Scientist: We start with a 65-residue minibinder against a DUF503 domain-containing protein from a Synergistaceae bacterium.

Target: MLRNRGGETTFQLGGVPCYFGILLAELEIPWSRSLKDRRMVVRSLLEKLRKGANVTASDLGPDGAWAMVCLAVATAANDIGQVKSVLDRAEDFLDREAESLDFEMLATRRKVGSYDEFSNREN

Starting binder: MEEERERKEREIRKIFPALVTAVVDFFVQILEKNGANPEDDDEIIRRFLEVMRYALKEVIEFVNS

This is the structural model for those sequences.
Amino acid sequence: MLRNRGGETTFQLGGVPCYFGILLAELEIPWSRSLKDRRMVVRSLLEKLRKGANVTASDLGPDGAWAMVCLAVATAANDIGQVKSVLDRAEDFLDREAESLDFEMLATRRKVGSYDEFSNREN
Amino acid sequence: MEEERERKEREIRKIFPALVTAVVDFFVQILEKNGANPEDDDEIIRRFLEVMRYALKEVIEFVNS
């Protein structure tokens, strides 16, 4: 397959906005007695958090602690409302699961960022 | 101050891969909607790298806030 490029290709891609969001959630599992207990809860949460398009979730540790969990949820989209909605749904999901799996939500933090398409050509 | 800096670096190393994955998925969706236009590969890669550089800056700022 031959590759032929014109300058218009750069303009085409520069017209698509990129928004992204990060949610950090700190939780505690007071009934956990082992890393196996922690793993079962975290695995369940991560599988459900990851079901959305352009959504990922990760276990941030801390390592070796079986009752403490910090999770990251990340998303990207071409609409800032969609990004904010994904983070809201993730936090709401975690709040509901806290009752079901008997863990405590200790803290959350979030960041929403945007990429400025028109200034990216100067950088 | 060194313990705080090391903690922030560990947080960045854990947060950034999650963001990378989300942004990759976003660019894959753009490529799929573009259909069979492989002639744009170099520009798509360049755009992706620009977004990732910006996203890393935002993660660093977030961790330091």

How does the binder sit?

Colleague: It has two helices, but no reliable placement on the target. All structures and binding outcomes here are computed predictions, not measurements.

Scientist: What happens with lysine 14 to proline in the first helix, plus valine 51 to leucine in the second?

Colleague: That design is a poorer predicted binder, so the starting sequence remains the parent. Neither has a dependable pose to explain why, though proline commonly disrupts helices.

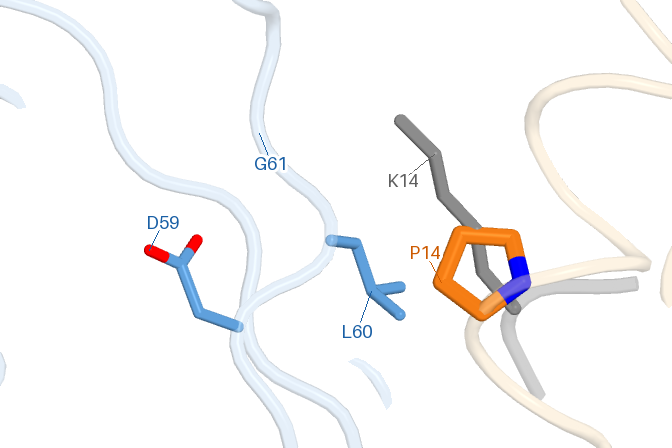
Lysine 14 to proline near target Asp59, Leu60 and Gly61, with the old side chain gray, the new one orange and target residues blue. Only one of the repeated predictions is pictured each time, with dashes for its possible hydrogen bonds; some don't hold up in repeat predictions, and the text doesn't count them.

Scientist: And valine 23 to leucine, in the first helix?

Colleague: Predicted affinity rises, making this the new parent. The binder now has a defined position, with Leu23 against target Phe20 and Ala76. The longer side chain probably reaches this hydrophobic patch more easily, and leucine also suits helices better.

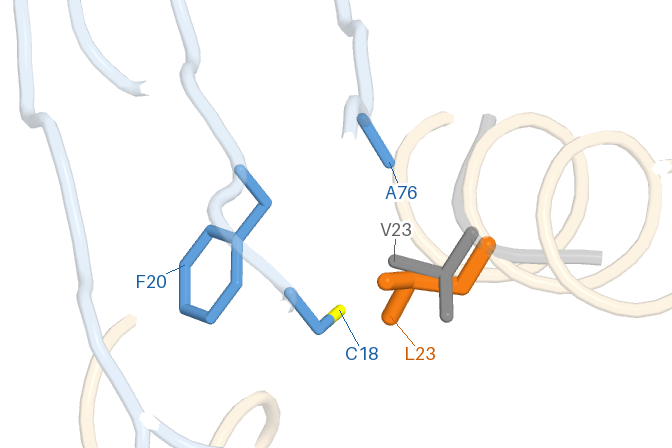
Valine 23 to leucine, with target Cys18, Phe20 and Ala76.

Scientist: What about isoleucine 15 to leucine, in the same helix?

Colleague: Predicted affinity falls sharply, and the parent stays. Ile15 nestles among target Ile22, Leu24 and Leu60, whereas with leucine the pose becomes uncertain. The two are the same size, so where the side chain branches may matter.

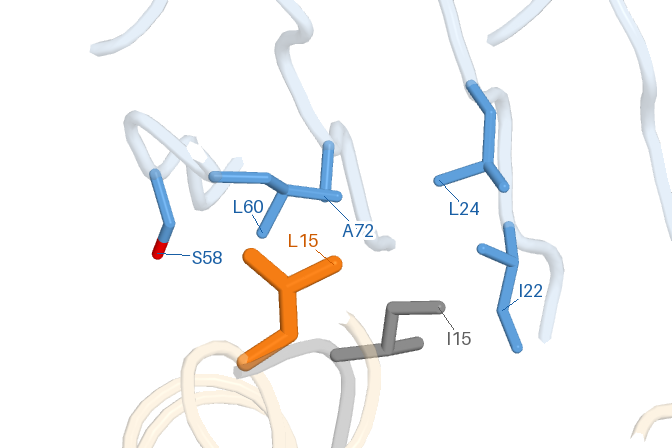
Isoleucine 15 to leucine, overlaid on the parent's pose, with target Ile22, Leu24 and Leu60.

Scientist: Suppose the first helix takes alanine 18 to glycine, phenylalanine 27 to leucine and isoleucine 30 to phenylalanine.

Colleague: The result is a much poorer predicted binder with no reliable pose, so it is dropped. In the parent, Ala18's backbone hydrogen-bonds to target Thr56, while Ile30 rests on target Leu13 and Phe27 grazes it. Glycine may loosen the helix, but no single edit can be blamed.

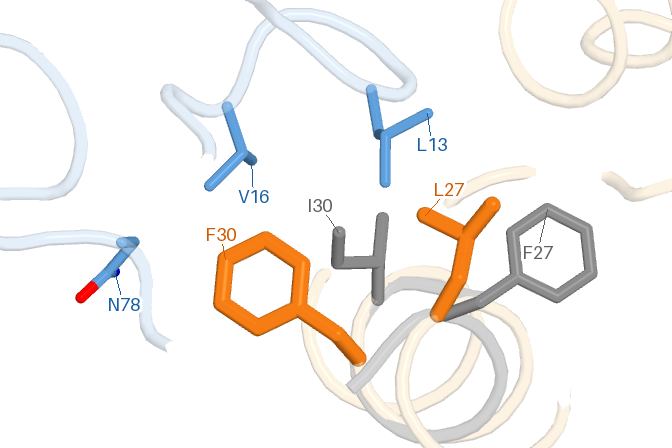
Isoleucine 30 to phenylalanine and phenylalanine 27 to leucine, overlaid on the parent's pose, with target Leu13, Val16 and Asn78.

Scientist: How about alanine 18 to tyrosine, with glutamate 50 to tryptophan and tyrosine 54 to arginine in the second helix?

Colleague: Predicted affinity drops steeply, the placement becomes uncertain, and we keep the parent. There, Glu50 touches and hydrogen-bonds to target Tyr115. Tyr54 lies against target Phe20, Ser114 and Tyr115, bonding to Ser114's backbone. Losing that ring could hurt, as could crowding from the two new aromatics.

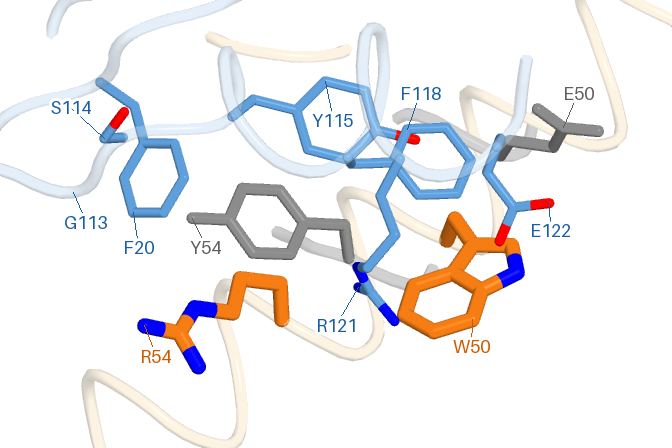
Tyrosine 54 to arginine and glutamate 50 to tryptophan, with target Phe20, Ser114 and Tyr115.

Scientist: And tyrosine 54 to phenylalanine?

Colleague: Predicted affinity holds about level, so tyrosine stays. The ring keeps its three neighbours but loses the hydrogen bond, while binder Ser65 gains one to target Arg109. The hydroxyl seems dispensable.

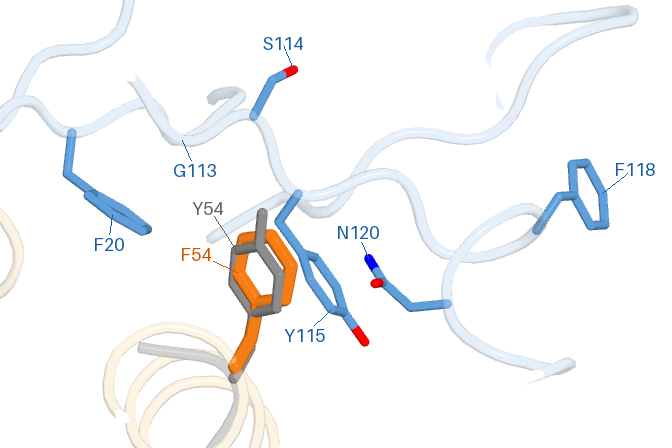
Tyrosine 54 to phenylalanine, with target Phe20, Ser114 and Tyr115.

Scientist: What comes of glutamate 11 to methionine, in the first helix, with glutamate 50 to isoleucine?

Colleague: This is a better predicted binder, and both edits carry forward. Glu11 skims target Arg109, whereas Met11 skims target Leu24. Ile50 keeps the contact with target Tyr115 without the hydrogen bond, and binder Ser65 bonds to target Arg109. Removing charges beside hydrophobic surface may help, but the two edits' shares are unknown.

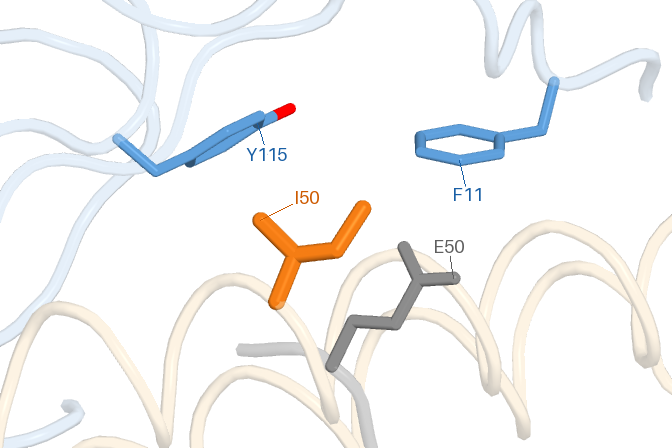
Glutamate 50 to isoleucine, with target Phe11 and Tyr115.

Scientist: Next, valine 51 to leucine with tyrosine 54 to tryptophan?

Colleague: Predicted binding is essentially unchanged, and neither is kept. Leu51 retains target Cys18 but trades Tyr115 for Phe11. Trp54 extends from target Tyr115 onto Phe20, Gly113 and Ser114, while binder Ala55 leaves Phe20. The extra bulk seems mainly to redistribute the packing.

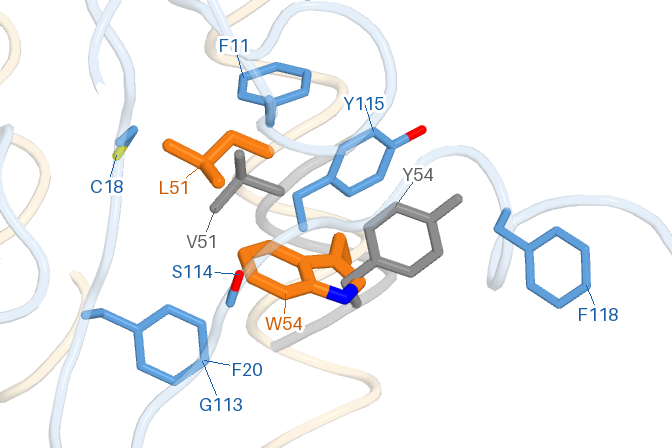
Tyrosine 54 to tryptophan and valine 51 to leucine, with target Phe11, Cys18, Phe20 and Tyr115.

Scientist: What does alanine 18 to isoleucine do?

Colleague: It raises predicted affinity and gives us a new parent. The backbone bond to target Thr56 persists, and the larger side chain covers target Ala57, Ser58, Ala72, Val73 and Ala74. These mostly small strand residues probably leave space that alanine cannot fill. The binder also shifts, bringing its Phe26, Ile30 and Phe48 onto target Leu13 and taking its Val51 off target Tyr115.

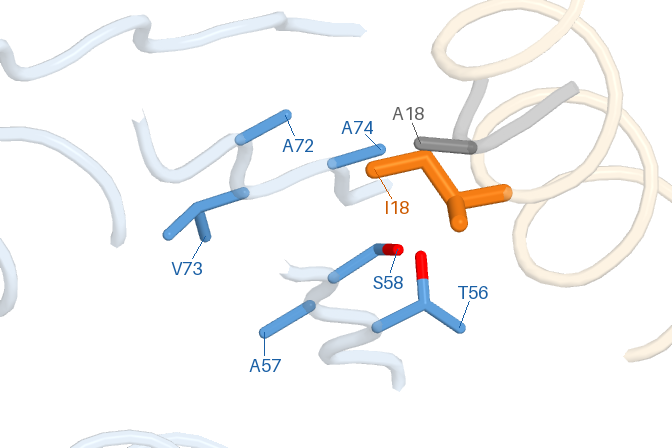
Alanine 18 to isoleucine, with target Thr56, Ser58, Ala72 and Ala74.

Scientist: And glutamate 58 to glutamine, in the second helix?

Colleague: Predicted affinity hardly moves, so the parent stands. Both residues lean on target Phe20, and the salt bridge to target Lys111 becomes a hydrogen bond, suggesting the charge is optional. Binder Arg47 gains target Glu117, while binder Tyr54 loses target Phe11.

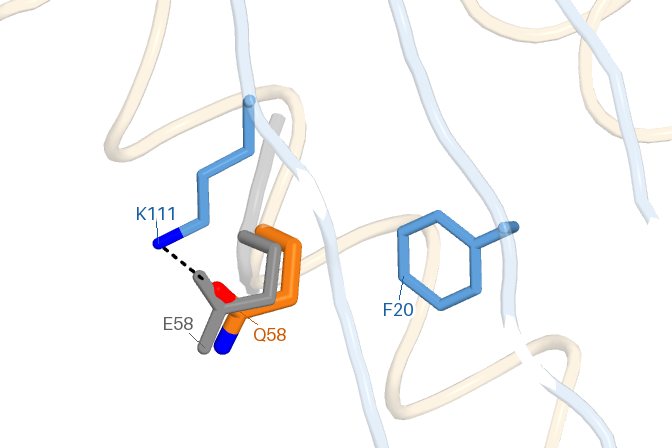
Glutamate 58 to glutamine, with target Phe20 and Lys111.

Scientist: Its neighbour, lysine 57 to arginine?

Colleague: The design is a comparable predicted binder and is not adopted. Neither side chain touches the target consistently, and the charge is the same.

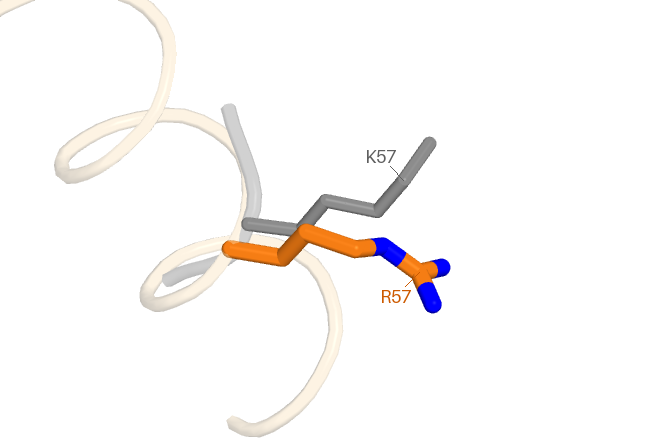
Lysine 57 to arginine, with no target residue close enough to draw.

Scientist: How does tyrosine 54 to phenylalanine fare in this parent?

Colleague: Again predicted affinity is about the same, and tyrosine remains. Tyr54 contacts target Phe11, Phe20 and Tyr115, while Phe54 keeps only Tyr115. The contacts don't explain why that costs so little.

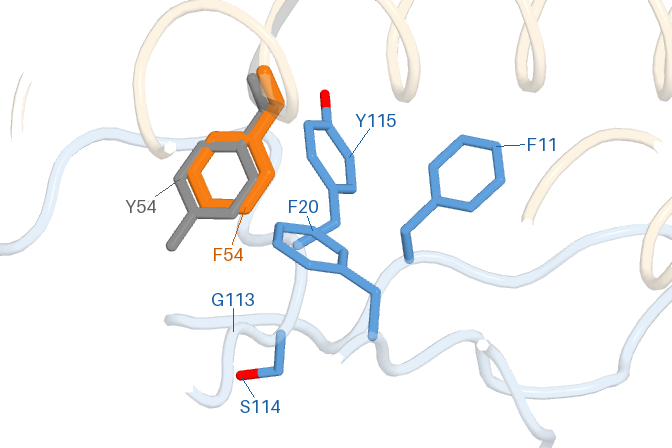
Tyrosine 54 to phenylalanine, with target Phe11, Phe20 and Tyr115.

Scientist: What about isoleucine 30 to valine?

Colleague: There is no real change in predicted binding, so Ile30 stays. The shorter valine loses hold of target Leu13 and Val16, and binder Tyr54 leaves target Phe11. These loop contacts apparently contribute little.

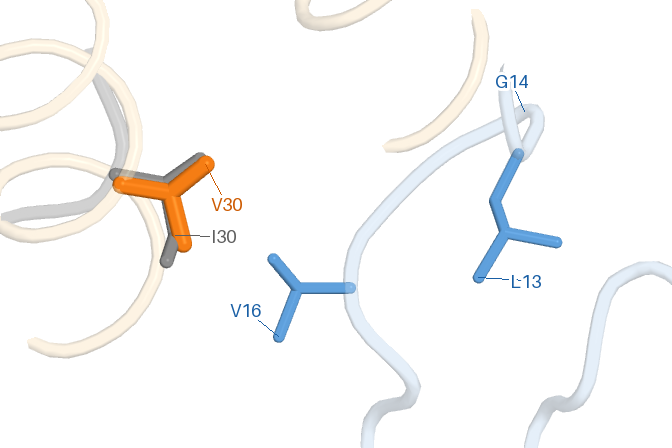
Isoleucine 30 to valine, with target Leu13, Gly14 and Val16.

Scientist: And arginine 47 to phenylalanine with valine 59 to alanine, both in the second helix?

Colleague: That makes a far poorer predicted binder, which is set aside. Arg47 only brushes target Gln12 and Leu13, and Val59 target Ile22; neither replacement makes lasting contact. The binder shifts, and its Ile15, Leu19 and Leu23 lose target Ile22, Ala74 and Phe20, respectively. Its Phe26 gains target Val16, and its Ile30 and Asn34 gain target Phe11, but these probably cannot replace the central packing.

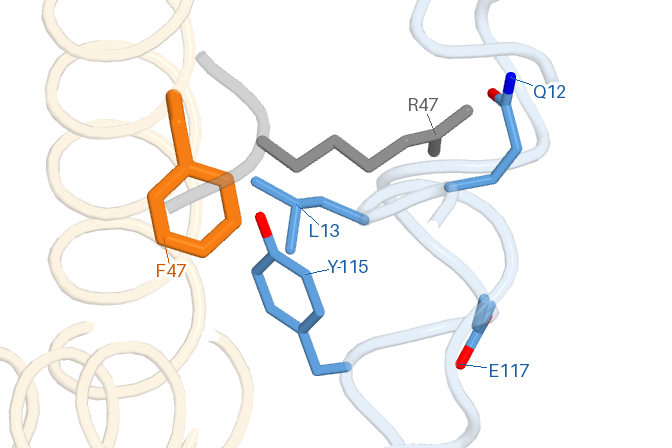
Arginine 47 to phenylalanine, with target Gln12, Leu13, Tyr115 and Glu117.

Scientist: Now isoleucine 15 to valine, isoleucine 50 to lysine and glutamate 58 to glutamine?

Colleague: Predicted affinity climbs, and all three enter the parent. Ile50 has no stable partner by this point, whereas Lys50 lies along target Tyr115 and forms a salt bridge with Glu117. Val15, branched like isoleucine, keeps target Ile22 but gives up Leu24 and Leu60. Gln58 stays on target Phe20, replacing its salt bridge to Lys111 with packing and a hydrogen bond.

Binder Ile18 trades target Val73 and Ala74 for Leu60, and binder Leu19 also leaves Ala74. Binder Arg47 bonds to target Val16's backbone, and binder Val51 regains target Tyr115. Lys50 is a plausible contributor, but only the glutamine has a separate comparison, which is neutral.

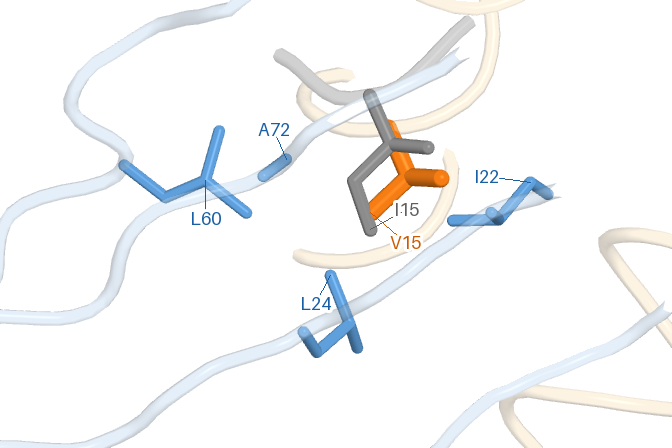
Isoleucine 15 to valine, with target Ile22, Leu24, Leu60 and Ala72.

Scientist: And asparagine 34 to lysine, in the first helix?

Colleague: Predicted affinity stays much the same, as does the parent. Neither residue engages the target steadily. Elsewhere, binder Arg47 gains a bond to target Gly14's backbone, while binder Ile18 loses target Leu60 and Ala72.

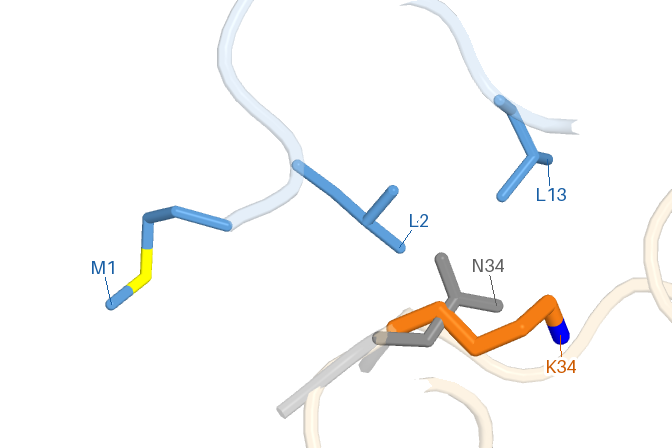
Asparagine 34 to lysine, with target Met1, Leu2 and Leu13.

Scientist: Which design comes out best overall?

Colleague: The current parent, carrying Met11, Val15, Ile18, Leu23, Lys50 and Gln58. It is a far better predicted binder than the start, with a confidently modelled interface.

Final binder: MEEERERKERMIRKVFPILVTALVDFFVQILEKNGANPEDDDEIIRRFLKVMRYALKQVIEFVNS

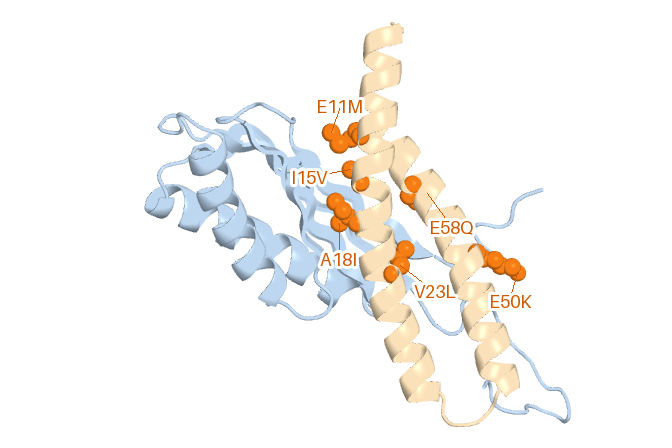
The final complex, with the target pale blue, the binder pale orange and side chains that differ from the start as orange spheres.

Scientist: So what does this target want from a binder?

Colleague: The predictions favor hydrophobic side chains across its strands. On the binder's first helix, that means isoleucine at 18 over target Thr56, Ser58, Leu60 and Ala72, leucine at 23 on target Phe20 and Ala76, and valine or isoleucine at 15 against target Ile22. Binder Leu19, Ala22 and Phe26 extend that surface.

On the second helix, they favor an aromatic ring at 54 beside target Tyr115, with binder Val51 on target Cys18 and binder Phe62 on target Ile22 and Leu24. Polar partners line the edge: binder Lys50 for target Glu117, glutamine or glutamate at 58 for target Lys111, and binder Arg47 for target Val16's backbone.

They disfavor leucine at binder position 15. Proline at 14, glycine or tyrosine at 18, phenylalanine at 47, arginine at 54 and alanine at 59 also deserve caution, though each appears only alongside other edits.